Interviewer: A phenylalanine sits among leucines on the strands of our target, a bacterial FeS cluster biogenesis domain-containing protein. How does an antibody Fv engage that site?

The target sequence is: MDTTTTTPASATSPAPQSTPPVAVRLTEAAVRQVKEVIKAQGFEGYFFSIRVVPAGCSGLGYDLNLVKETKAGDTVWEQDGVKLATDGMSSQYLGGTEIDYVSAITGAGFKFNNPNAKSSCGCGTSFTT

The starting design is: VH: QVQLQESGPGLVKPSETLSLTCTVSGFSVSYVDLHWVRQAPGKGLEWLGVIADDGGTHYNTPFTSRLTISVDTSKNQFSLKLSSVTAADTAVYYCARDLFGSNYHWGQGTLVTVSS VL: EIVLTQSPDFQSVTPKEKVTITCRASQSVDYLLHWYQQKPDQSPKLLIKHASVLMSGIPSRFSGSGSGTDFTLTINSLEAEDAATYYCQQDHSLPLTFGQGTKLEIK

Co-folded model of the target and the binder:
């Protein structure tokens, strides 16, 4: 069932578009926040980097950063004028993840809805697959 | 190069207001979390409060009535005021910046002594 | 408020030994626990973020592990320059809190 759409598909797509099989997406609020940080810090042209890192009770967690350059093997894409990047290991765990931004008193503000997560510790910021 | 530097009087009299400024370079005070932490001589680290990227302030419970943290974006600075000080407020005061909850940078610290 | 309790408070150690410092949180902080090194008259230096992620420029002899309430900082082969006070810190919940510190001295 991997072929057609219900729409009038005239061609097989997969060509050089090389869309990641499952991409991370940011909400409109998250896009705005990242853009505001980039503008305020003078980081024009930087990538919003999302990585999955080892974390204890659920096994995996998230790390966010702004980076000037990406490394070979990184997956790079763009959403609404925000350049995005993740590394090869992280991309296998991030498919379909939505990142939101809520004005949070804890200083983080970014929230993750990750369909690959099977469980979390009581705080909801780490996961297992 | 991200740098933070605390400045202010090194000596403050009891009952007066301790006032410090953190001057920064290599980053903008806008849209980041800006913290104050102190360390009494020979003691551990004590978080005082934060002015968050949205301008909201959050203070540690013992300081809610005495502490004000503010930011001056035109000067690229943020500041601390601690009123009604006593000898217990003698400490090294640090400013710090956090970006995305995981990219902390600290100032060098400045000693403030509260003494008559 | 989340209380972080470190153990031991103080340890006198011989170079090349393995050193283990623990941090216990009064309630879960998930993986949002960080380790700092502070040498005399210096500001704290972030060694490890998120329980186990080693910061750039930190020697590989340092490692961290744990989650929830129980965390460990390990120095696998102590060097003389590692004599310092070590603090754990959580930013899971406000107020941010630090452990009371663990002072390591060279024997």
């Amino acid at each position: 069932m991997d072929t057609t759409t219900t729409t009038p598909a005239s061609a097989t797509s997969p060509a050089p578009q090389s869309t990641p099989p499952v991409a991370v997406r940011l909400t409109e609020a998250a896009v705005r926040q990242v853009k505001e940080v980039i503008k305020a810090q003078g980081f024009e042209g930087y990538f919003f980097s999302i990585r999955v890192v080892p974390a204890g009770c659920s096994g995996l967690g998230y790390d966010l950063n702004l980076v000037k350059e990406t490394k070979a093997g990184d997956t790079v894409w763009e959403q609404d004028g925000v350049k995005l990047a993740t590394d090869g290991m992280s991309s296998q765990y991030l498919g379909g993840t939505e990142i939101d931004y809520v004005s949070a008193i804890t200083g983080a503000g970014f929230k993750f809805n990750n369909p690959n997560a099977k469980s979390s510790c009581g705080c909801g910021t780490s996961f297992t697959t | 190069q991200v740098q933070l530097q605390e400045s202010g009087p090194g000596l403050v009299k009891p009952s007066e207001t301790l006032s410090l400024t953190c001057t920064v370079s290599g980053f903008s005070v806008s849209y980041v979390d800006l913290h104050w932490v102190r360390q009494a001589p020979g003691k551990g680290l004590e978080w005082l409060g934060v002015i968050a990227d949205d301008g909201g302030t959050h203070y540690n419970t013992p300081f809610t009535s005495r502490l004000t943290i503010s930011v001056d974006t035109s000067k690229n600075q943020f500041s601390l005021k601690l009123s009604s000080v006593t000898a217990a407020d003698t400490a090294v005061y640090y400013c710090a910046r956090d970006l995305f909850g995981s990219n902390y940078h600290w100032g060098q610290g400045t000693l403030v002594t509260v003494s008559s | 408020e989340i209380v972080l309790t470190q153990s031991p408070d103080f340890q006198s150690v011989t170079p090349k030994e393995k050193v283990t410092i623990t941090c216990r949180a009064s309630q879960s902080v998930d993986y949002l626990l960080h380790w700092y090194q502070q040498k005399p008259d210096q500001s704290p230096k972030l060694l490890i973020k998120h329980a186990s992620v080693l910061m750039s420029g930190i020697p590989s002899r340092f490692s961290g592990s744990g989650s929830g309430t129980d965390f460990t900082l390990t120095i696998n082969s102590l060097e003389a320059e590692d004599a310092a006070t070590y603090y754990c810190q959580q930013d899971h919940s406000l107020p941010l809190t630090f452990g009371q510190g663990t002072k390591l001295e060279i024997k």

Designer: The complexes are all modeled, so every contact and binding outcome is a prediction, not a measurement. H: and L: mark the antibody's heavy and light chains, each numbered sequentially, and target residues have no prefix. Your phenylalanine is F48, which meets CDR-H3. CDR-H1 lies against the helix carrying Q41, CDR-H2 reaches Y101 and S103, and the light chain covers the region around D63. Each step is compared with the reference, the best design so far.

Interviewer: What does H:D54N do in CDR-H2?

Designer: It is predicted to be neutral, so the reference stays. The aspartate's hydrogen bond to S103 gives way to one from asparagine to the A104 backbone, and H:H58 loses contact with I105.

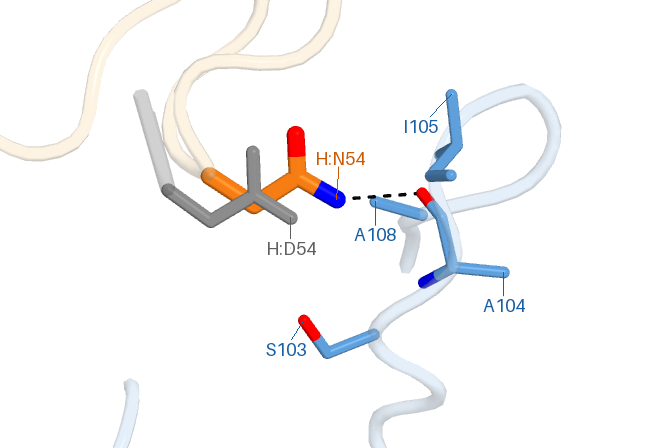
H:D54N near S103 and A104, with the old side chain gray, the new one orange and target residues blue. The close-ups each come from a single predicted structure, whose polar contacts are dashed; only those that persist from model to model count as bonds in the text.

Interviewer: And H:F100H/L:L94V, in the two CDR3 loops?

Designer: That pair is predicted to be very harmful. H:F100 nestles among V37, F48, L64, N65, L66 and F110, while L:L94 rests on I105 and T106. The variant cannot be placed reliably. Polar histidine may suit the greasy patch poorly, but either swap could be responsible.

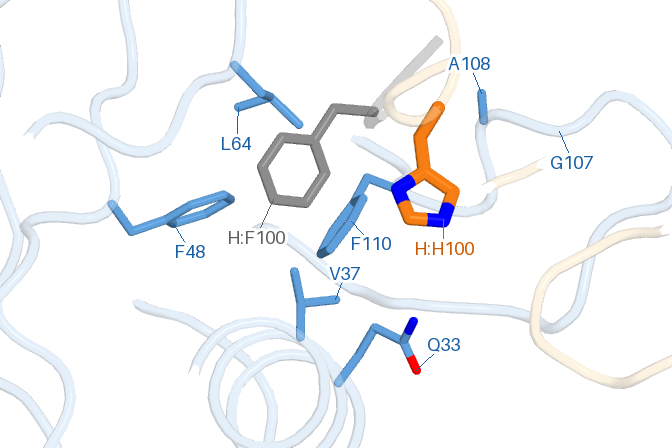
H:F100H overlaid on the earlier pose, near F48, L64 and F110.

Interviewer: What about H:F100L?

Designer: The swap is predicted to be beneficial and enters the reference. Leucine gives up V37 but keeps the ring's other partners. The patch seems to want a hydrophobic side chain without needing an aromatic one.

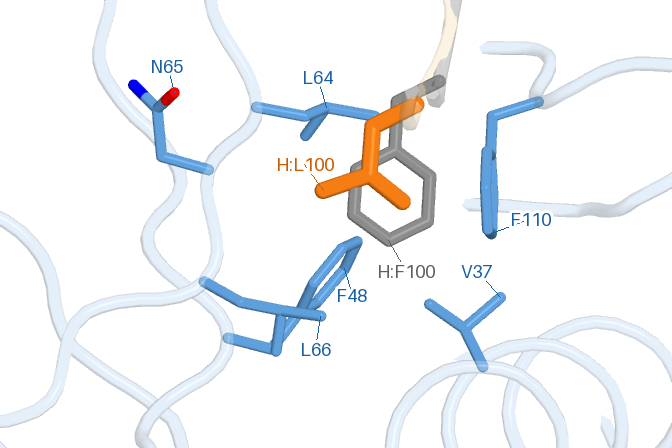
H:F100L among V37, F48, L64, L66 and F110.

Interviewer: How does H:S30E fare in CDR-H1?

Designer: It is predicted to be strongly deleterious. The serine's backbone hydrogen-bonds to Q41, and the variant has no dependable pose. Glutamate has the same backbone, so its length or charge may be the problem.

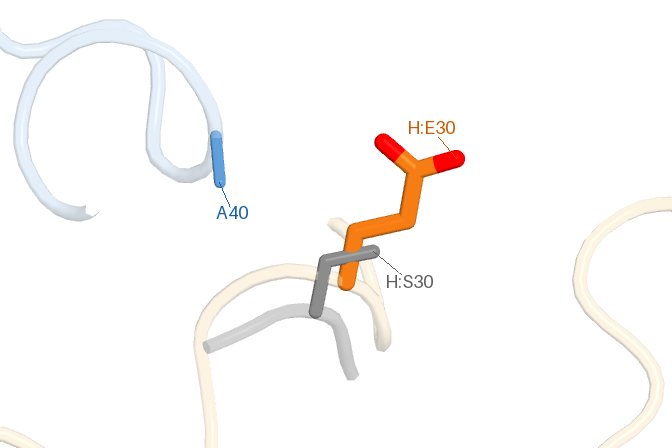
H:S30E overlaid on the earlier pose, beside A40.

Interviewer: What of H:N103Y/L:S93Q, in the CDR3 loops?

Designer: Together they are predicted to be very harmful. H:N103 hydrogen-bonds to N65, whereas L:S93 has no regular partner. A bulky ring might disrupt that bond, but the new pose is uncertain and neither swap is isolated.

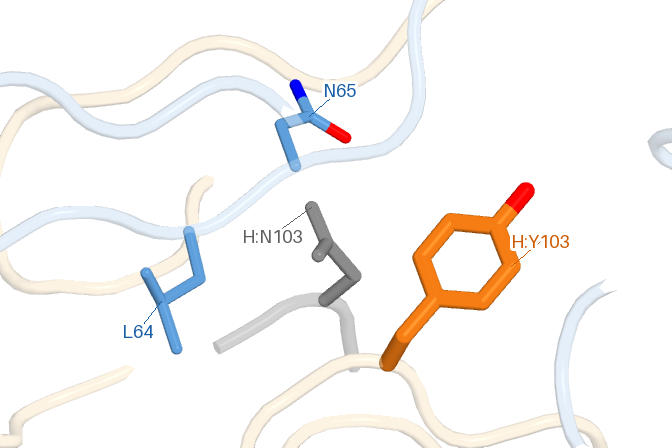
H:N103Y beside L64 and N65.

Interviewer: And H:F27H/H:N103R, spanning CDR-H1 and CDR-H3?

Designer: This is predicted to be severely deleterious. Where phenylalanine only grazes Q41, histidine bonds to its backbone and touches F43. However, arginine loses the N65 bond, and L:Y31 releases Y62. Both pairs that replace H:N103 fare badly, which suggests, without proving, that the asparagine matters.

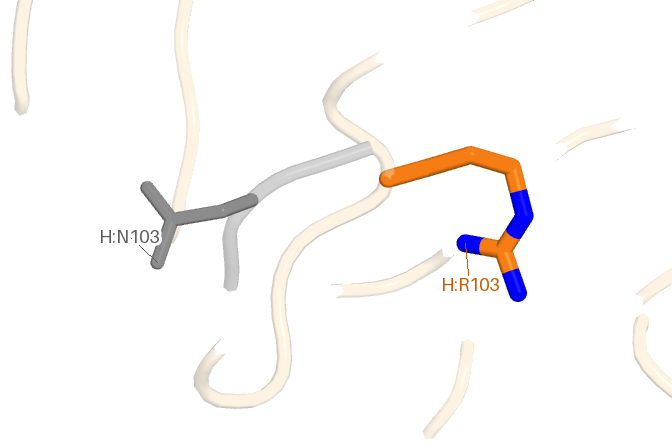
H:N103R, with the old binder overlaid on the new pose and no target residue near enough to draw.

Interviewer: What happens with H:S28H in CDR-H1?

Designer: It is predicted to be harmless, though it is not carried forward. The bond to Q41 survives, probably because it uses the antibody's backbone. Elsewhere, CDR-L3 gains contacts with F127 and T128 while L:S67 leaves G56.

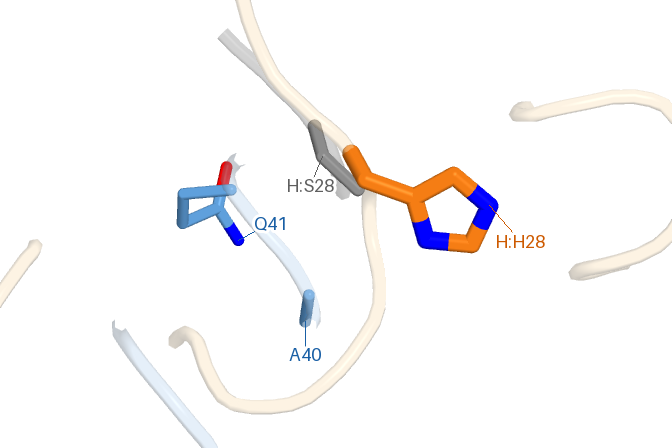
H:S28H beside A40 and Q41.

Interviewer: And H:D98L, at the base of CDR-H3?

Designer: Leucine there is predicted to be highly harmful. The aspartate has no lasting target contact and the variant has no trustworthy pose, so contacts don't explain it. Perhaps the aspartate supports the loop's shape.

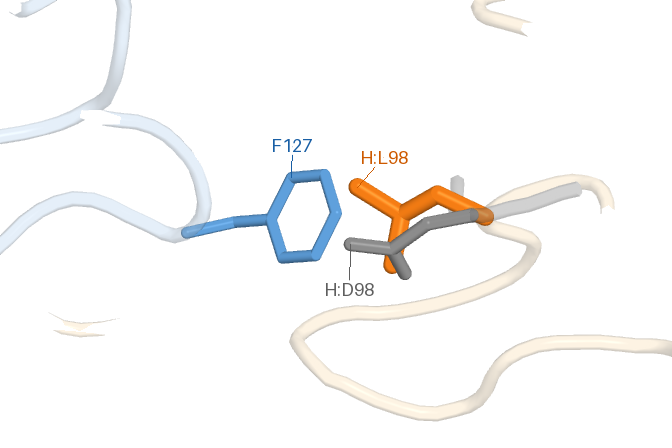
H:D98L overlaid on the earlier pose, near F127.

Interviewer: What about its neighbor, H:L99M?

Designer: That is predicted to be deleterious. Leucine brushes V37, Q41 and F43. Methionine presses more closely on V37 and Q41, but the pose shifts, so its extra reach may disturb the wider fit.

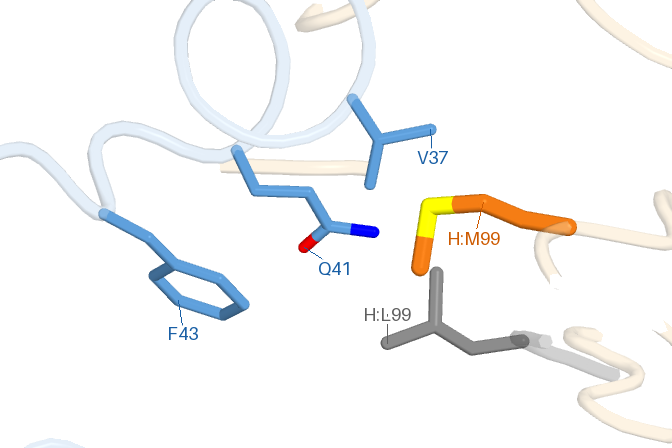
H:L99M near V37, Q41 and F43.

Interviewer: Further along that loop, how does H:S102I do?

Designer: It is predicted to be harmful. Serine sits lightly by D63 and L64, whereas isoleucine leans on L64 and N65 and the antibody moves. Although L:D91 gains a backbone bond to G107, H:L100 trades F48, N65 and L66 for V37. The branched side chain seems to crowd that leucine off its patch.

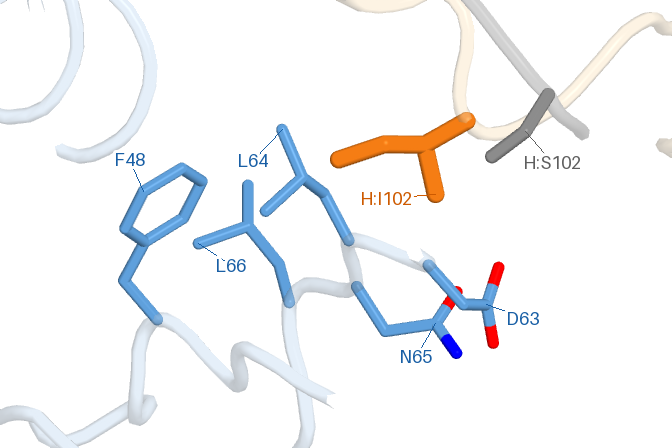
H:S102I near F48, L64, N65 and L66.

Interviewer: And H:S102A/H:Y104R, also in CDR-H3?

Designer: The combination is predicted to be very deleterious. Serine's light contacts vanish, and neither tyrosine nor arginine steadily engages the target. H:V50 gains I105, but H:Y31 loses V37, H:L100 loses F48 and L:Y31 loses its packing against Y62. The damage looks indirect and cannot be assigned to one swap.

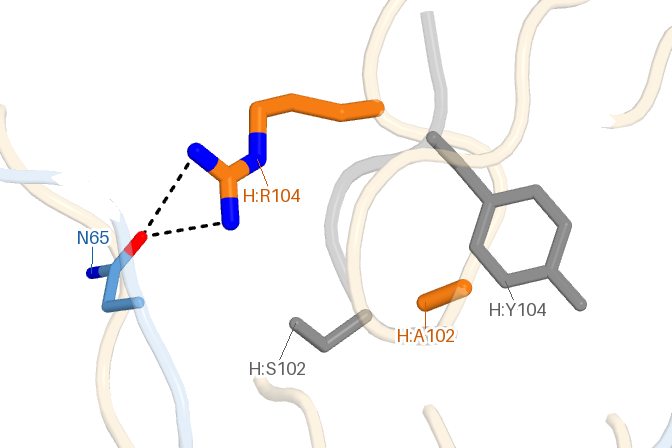
H:S102A/H:Y104R near N65, with the old binder overlaid on the new pose.

Interviewer: What does H:Y31S do in CDR-H1?

Designer: It is predicted to be severely harmful. Tyrosine lies across E36, V37 and A40 and hydrogen-bonds to E36. Serine keeps a hydroxyl but presumably lacks the reach and surface to cover the helix, and no clear pose emerges.

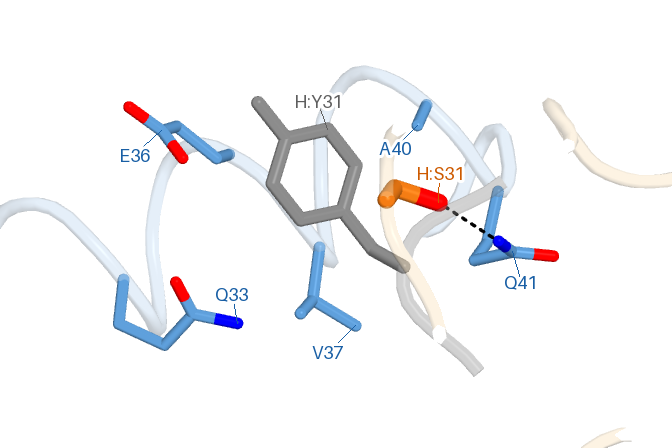
H:Y31S beside E36, V37 and A40.

Interviewer: What about H:D54N on the current reference?

Designer: Here it is predicted to be helpful, and it is kept. Asparagine now bonds to both S103 and the A104 backbone, as suits an amide that can donate and accept hydrogen bonds. That may outweigh H:H58 leaving I105 and L:S67 leaving G56. Only H:F100L distinguishes this from the earlier attempt, so a swap's value appears to depend on its background.

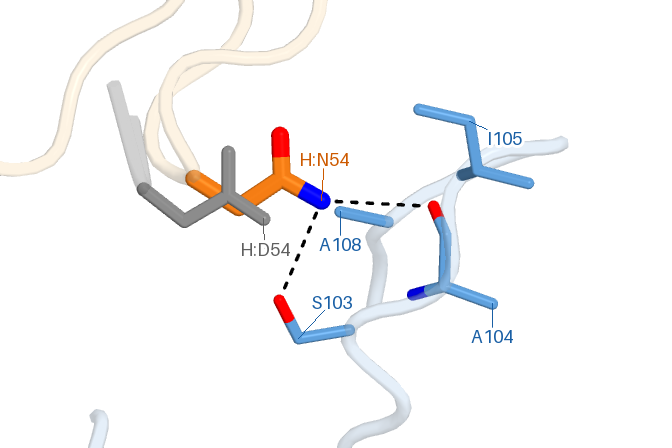
H:D54N beside S103, A104 and I105.

Interviewer: And H:L100S, back in CDR-H3?

Designer: Serine is predicted to be strongly deleterious. Leucine covers F48, L64, N65, L66 and F110, and without it the model finds no convincing placement. A small polar group probably leaves that hydrophobic surface unfilled.

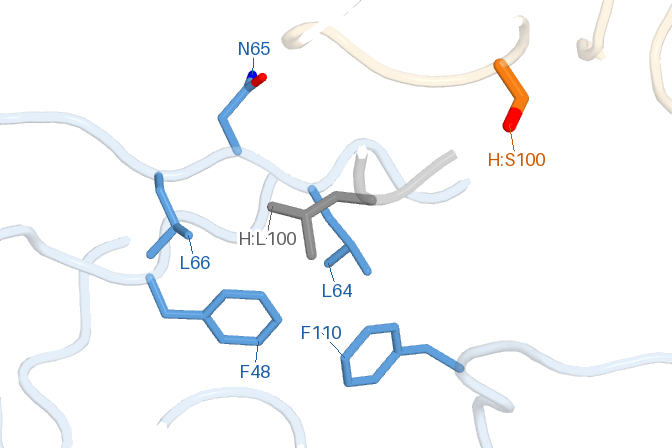
H:L100S overlaid on the earlier pose, near F48, L64 and L66.

Interviewer: How does L:Y31M fare in CDR-L1?

Designer: It is predicted to be very harmful. Tyrosine rests against V53, G61 and Y62 and bonds to the Y62 backbone. Methionine touches S126 instead, which suggests the ring, its hydroxyl or both are needed.

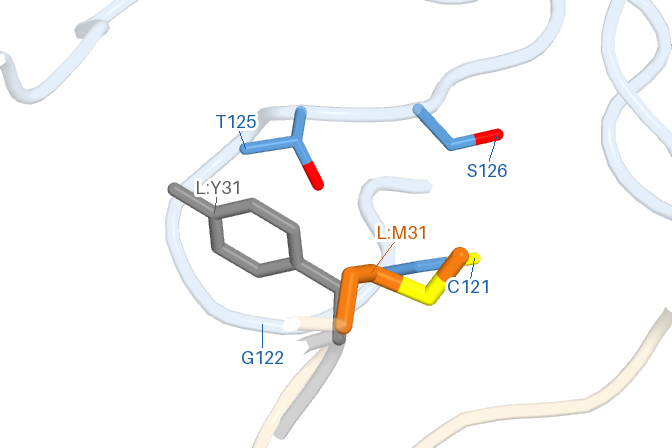
L:Y31M near T125 and S126, with the old binder overlaid on the new pose.

Interviewer: What of H:D53E/L:V53I, in the CDR2 loops?

Designer: The pair is predicted to be beneficial and joins the reference. Glutamate drops the aspartate's bond to Q33, keeps the one to Y101 and lies against Y101 and A108. Isoleucine settles onto R51, V53 and D63, which valine only skims. H:N54 also gains A108, while H:Y31 loses V37. Each swap adds one carbon and may close a gap, but their contributions cannot be separated.

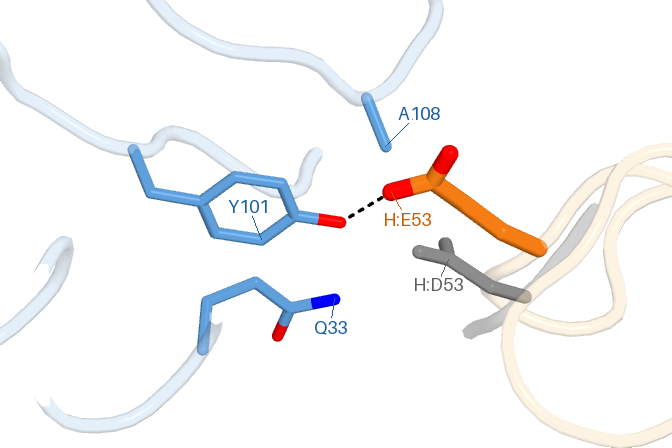
H:D53E near Q33, Y101 and A108.

Interviewer: And H:V32P/H:D33E in CDR-H1?

Designer: They are predicted to be highly deleterious. Faint contacts with Q41 and F127 give way to proline on Y101 and glutamate on A108 as the antibody repositions. H:V2 picks up A40 and H:S28 picks up E36, but H:S28 and H:S30 lose Q41, and H:Y31 loses its E36 bond. Proline may reshape the loop, though glutamate could contribute too.

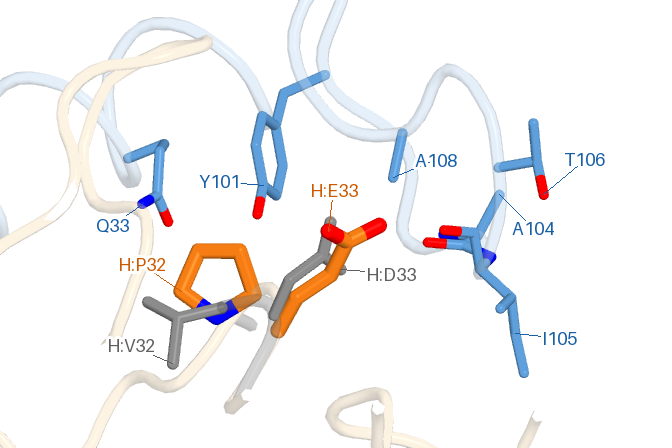
H:V32P/H:D33E near Y101 and A108, with the old binder overlaid on the new pose.

Interviewer: Which design ranks highest overall?

Designer: The one carrying H:D53E/H:D54N/H:F100L/L:V53I. It is predicted to bind far better than the start, and its interface is modeled with confidence.

Its sequence is: VH: QVQLQESGPGLVKPSETLSLTCTVSGFSVSYVDLHWVRQAPGKGLEWLGVIAENGGTHYNTPFTSRLTISVDTSKNQFSLKLSSVTAADTAVYYCARDLLGSNYHWGQGTLVTVSS VL: EIVLTQSPDFQSVTPKEKVTITCRASQSVDYLLHWYQQKPDQSPKLLIKHASILMSGIPSRFSGSGSGTDFTLTINSLEAEDAATYYCQQDHSLPLTFGQGTKLEIK

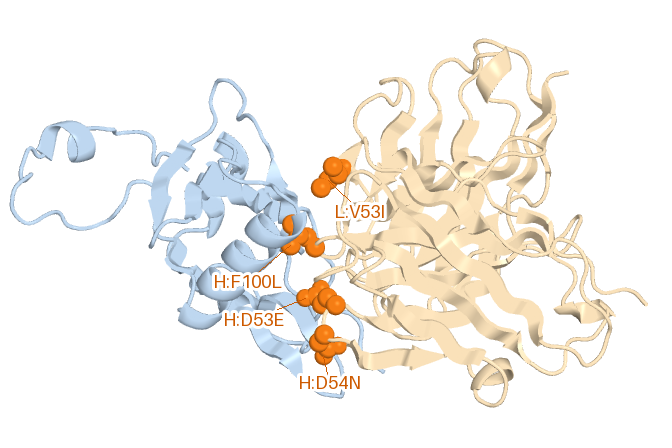
The final complex, with the target pale blue, the antibody pale orange and side chains that differ from the start as orange spheres.

Interviewer: So what does this target want from a binder?

Designer: The predictions favor a hydrophobic residue at H:100 against F48, L64 and L66, with leucine the best of those tried. They favor tyrosines at H:31 and L:31, combining packing with hydrogen bonds to E36 and the Y62 backbone. With that leucine present, asparagine suits H:54, and glutamate at H:53 helps in combination with isoleucine at L:53. The best design also retains the CDR-H1 backbone bonds to Q41 and the salt bridge from L:K49 to D63.

They argue against a small polar residue at H:100, glutamate at H:30, leucine at H:98, methionine at H:99 and isoleucine at H:102, and less certainly against replacing H:N103. Avoid adding contacts at the price of pulling H:L100 or either of those tyrosines away from its partners.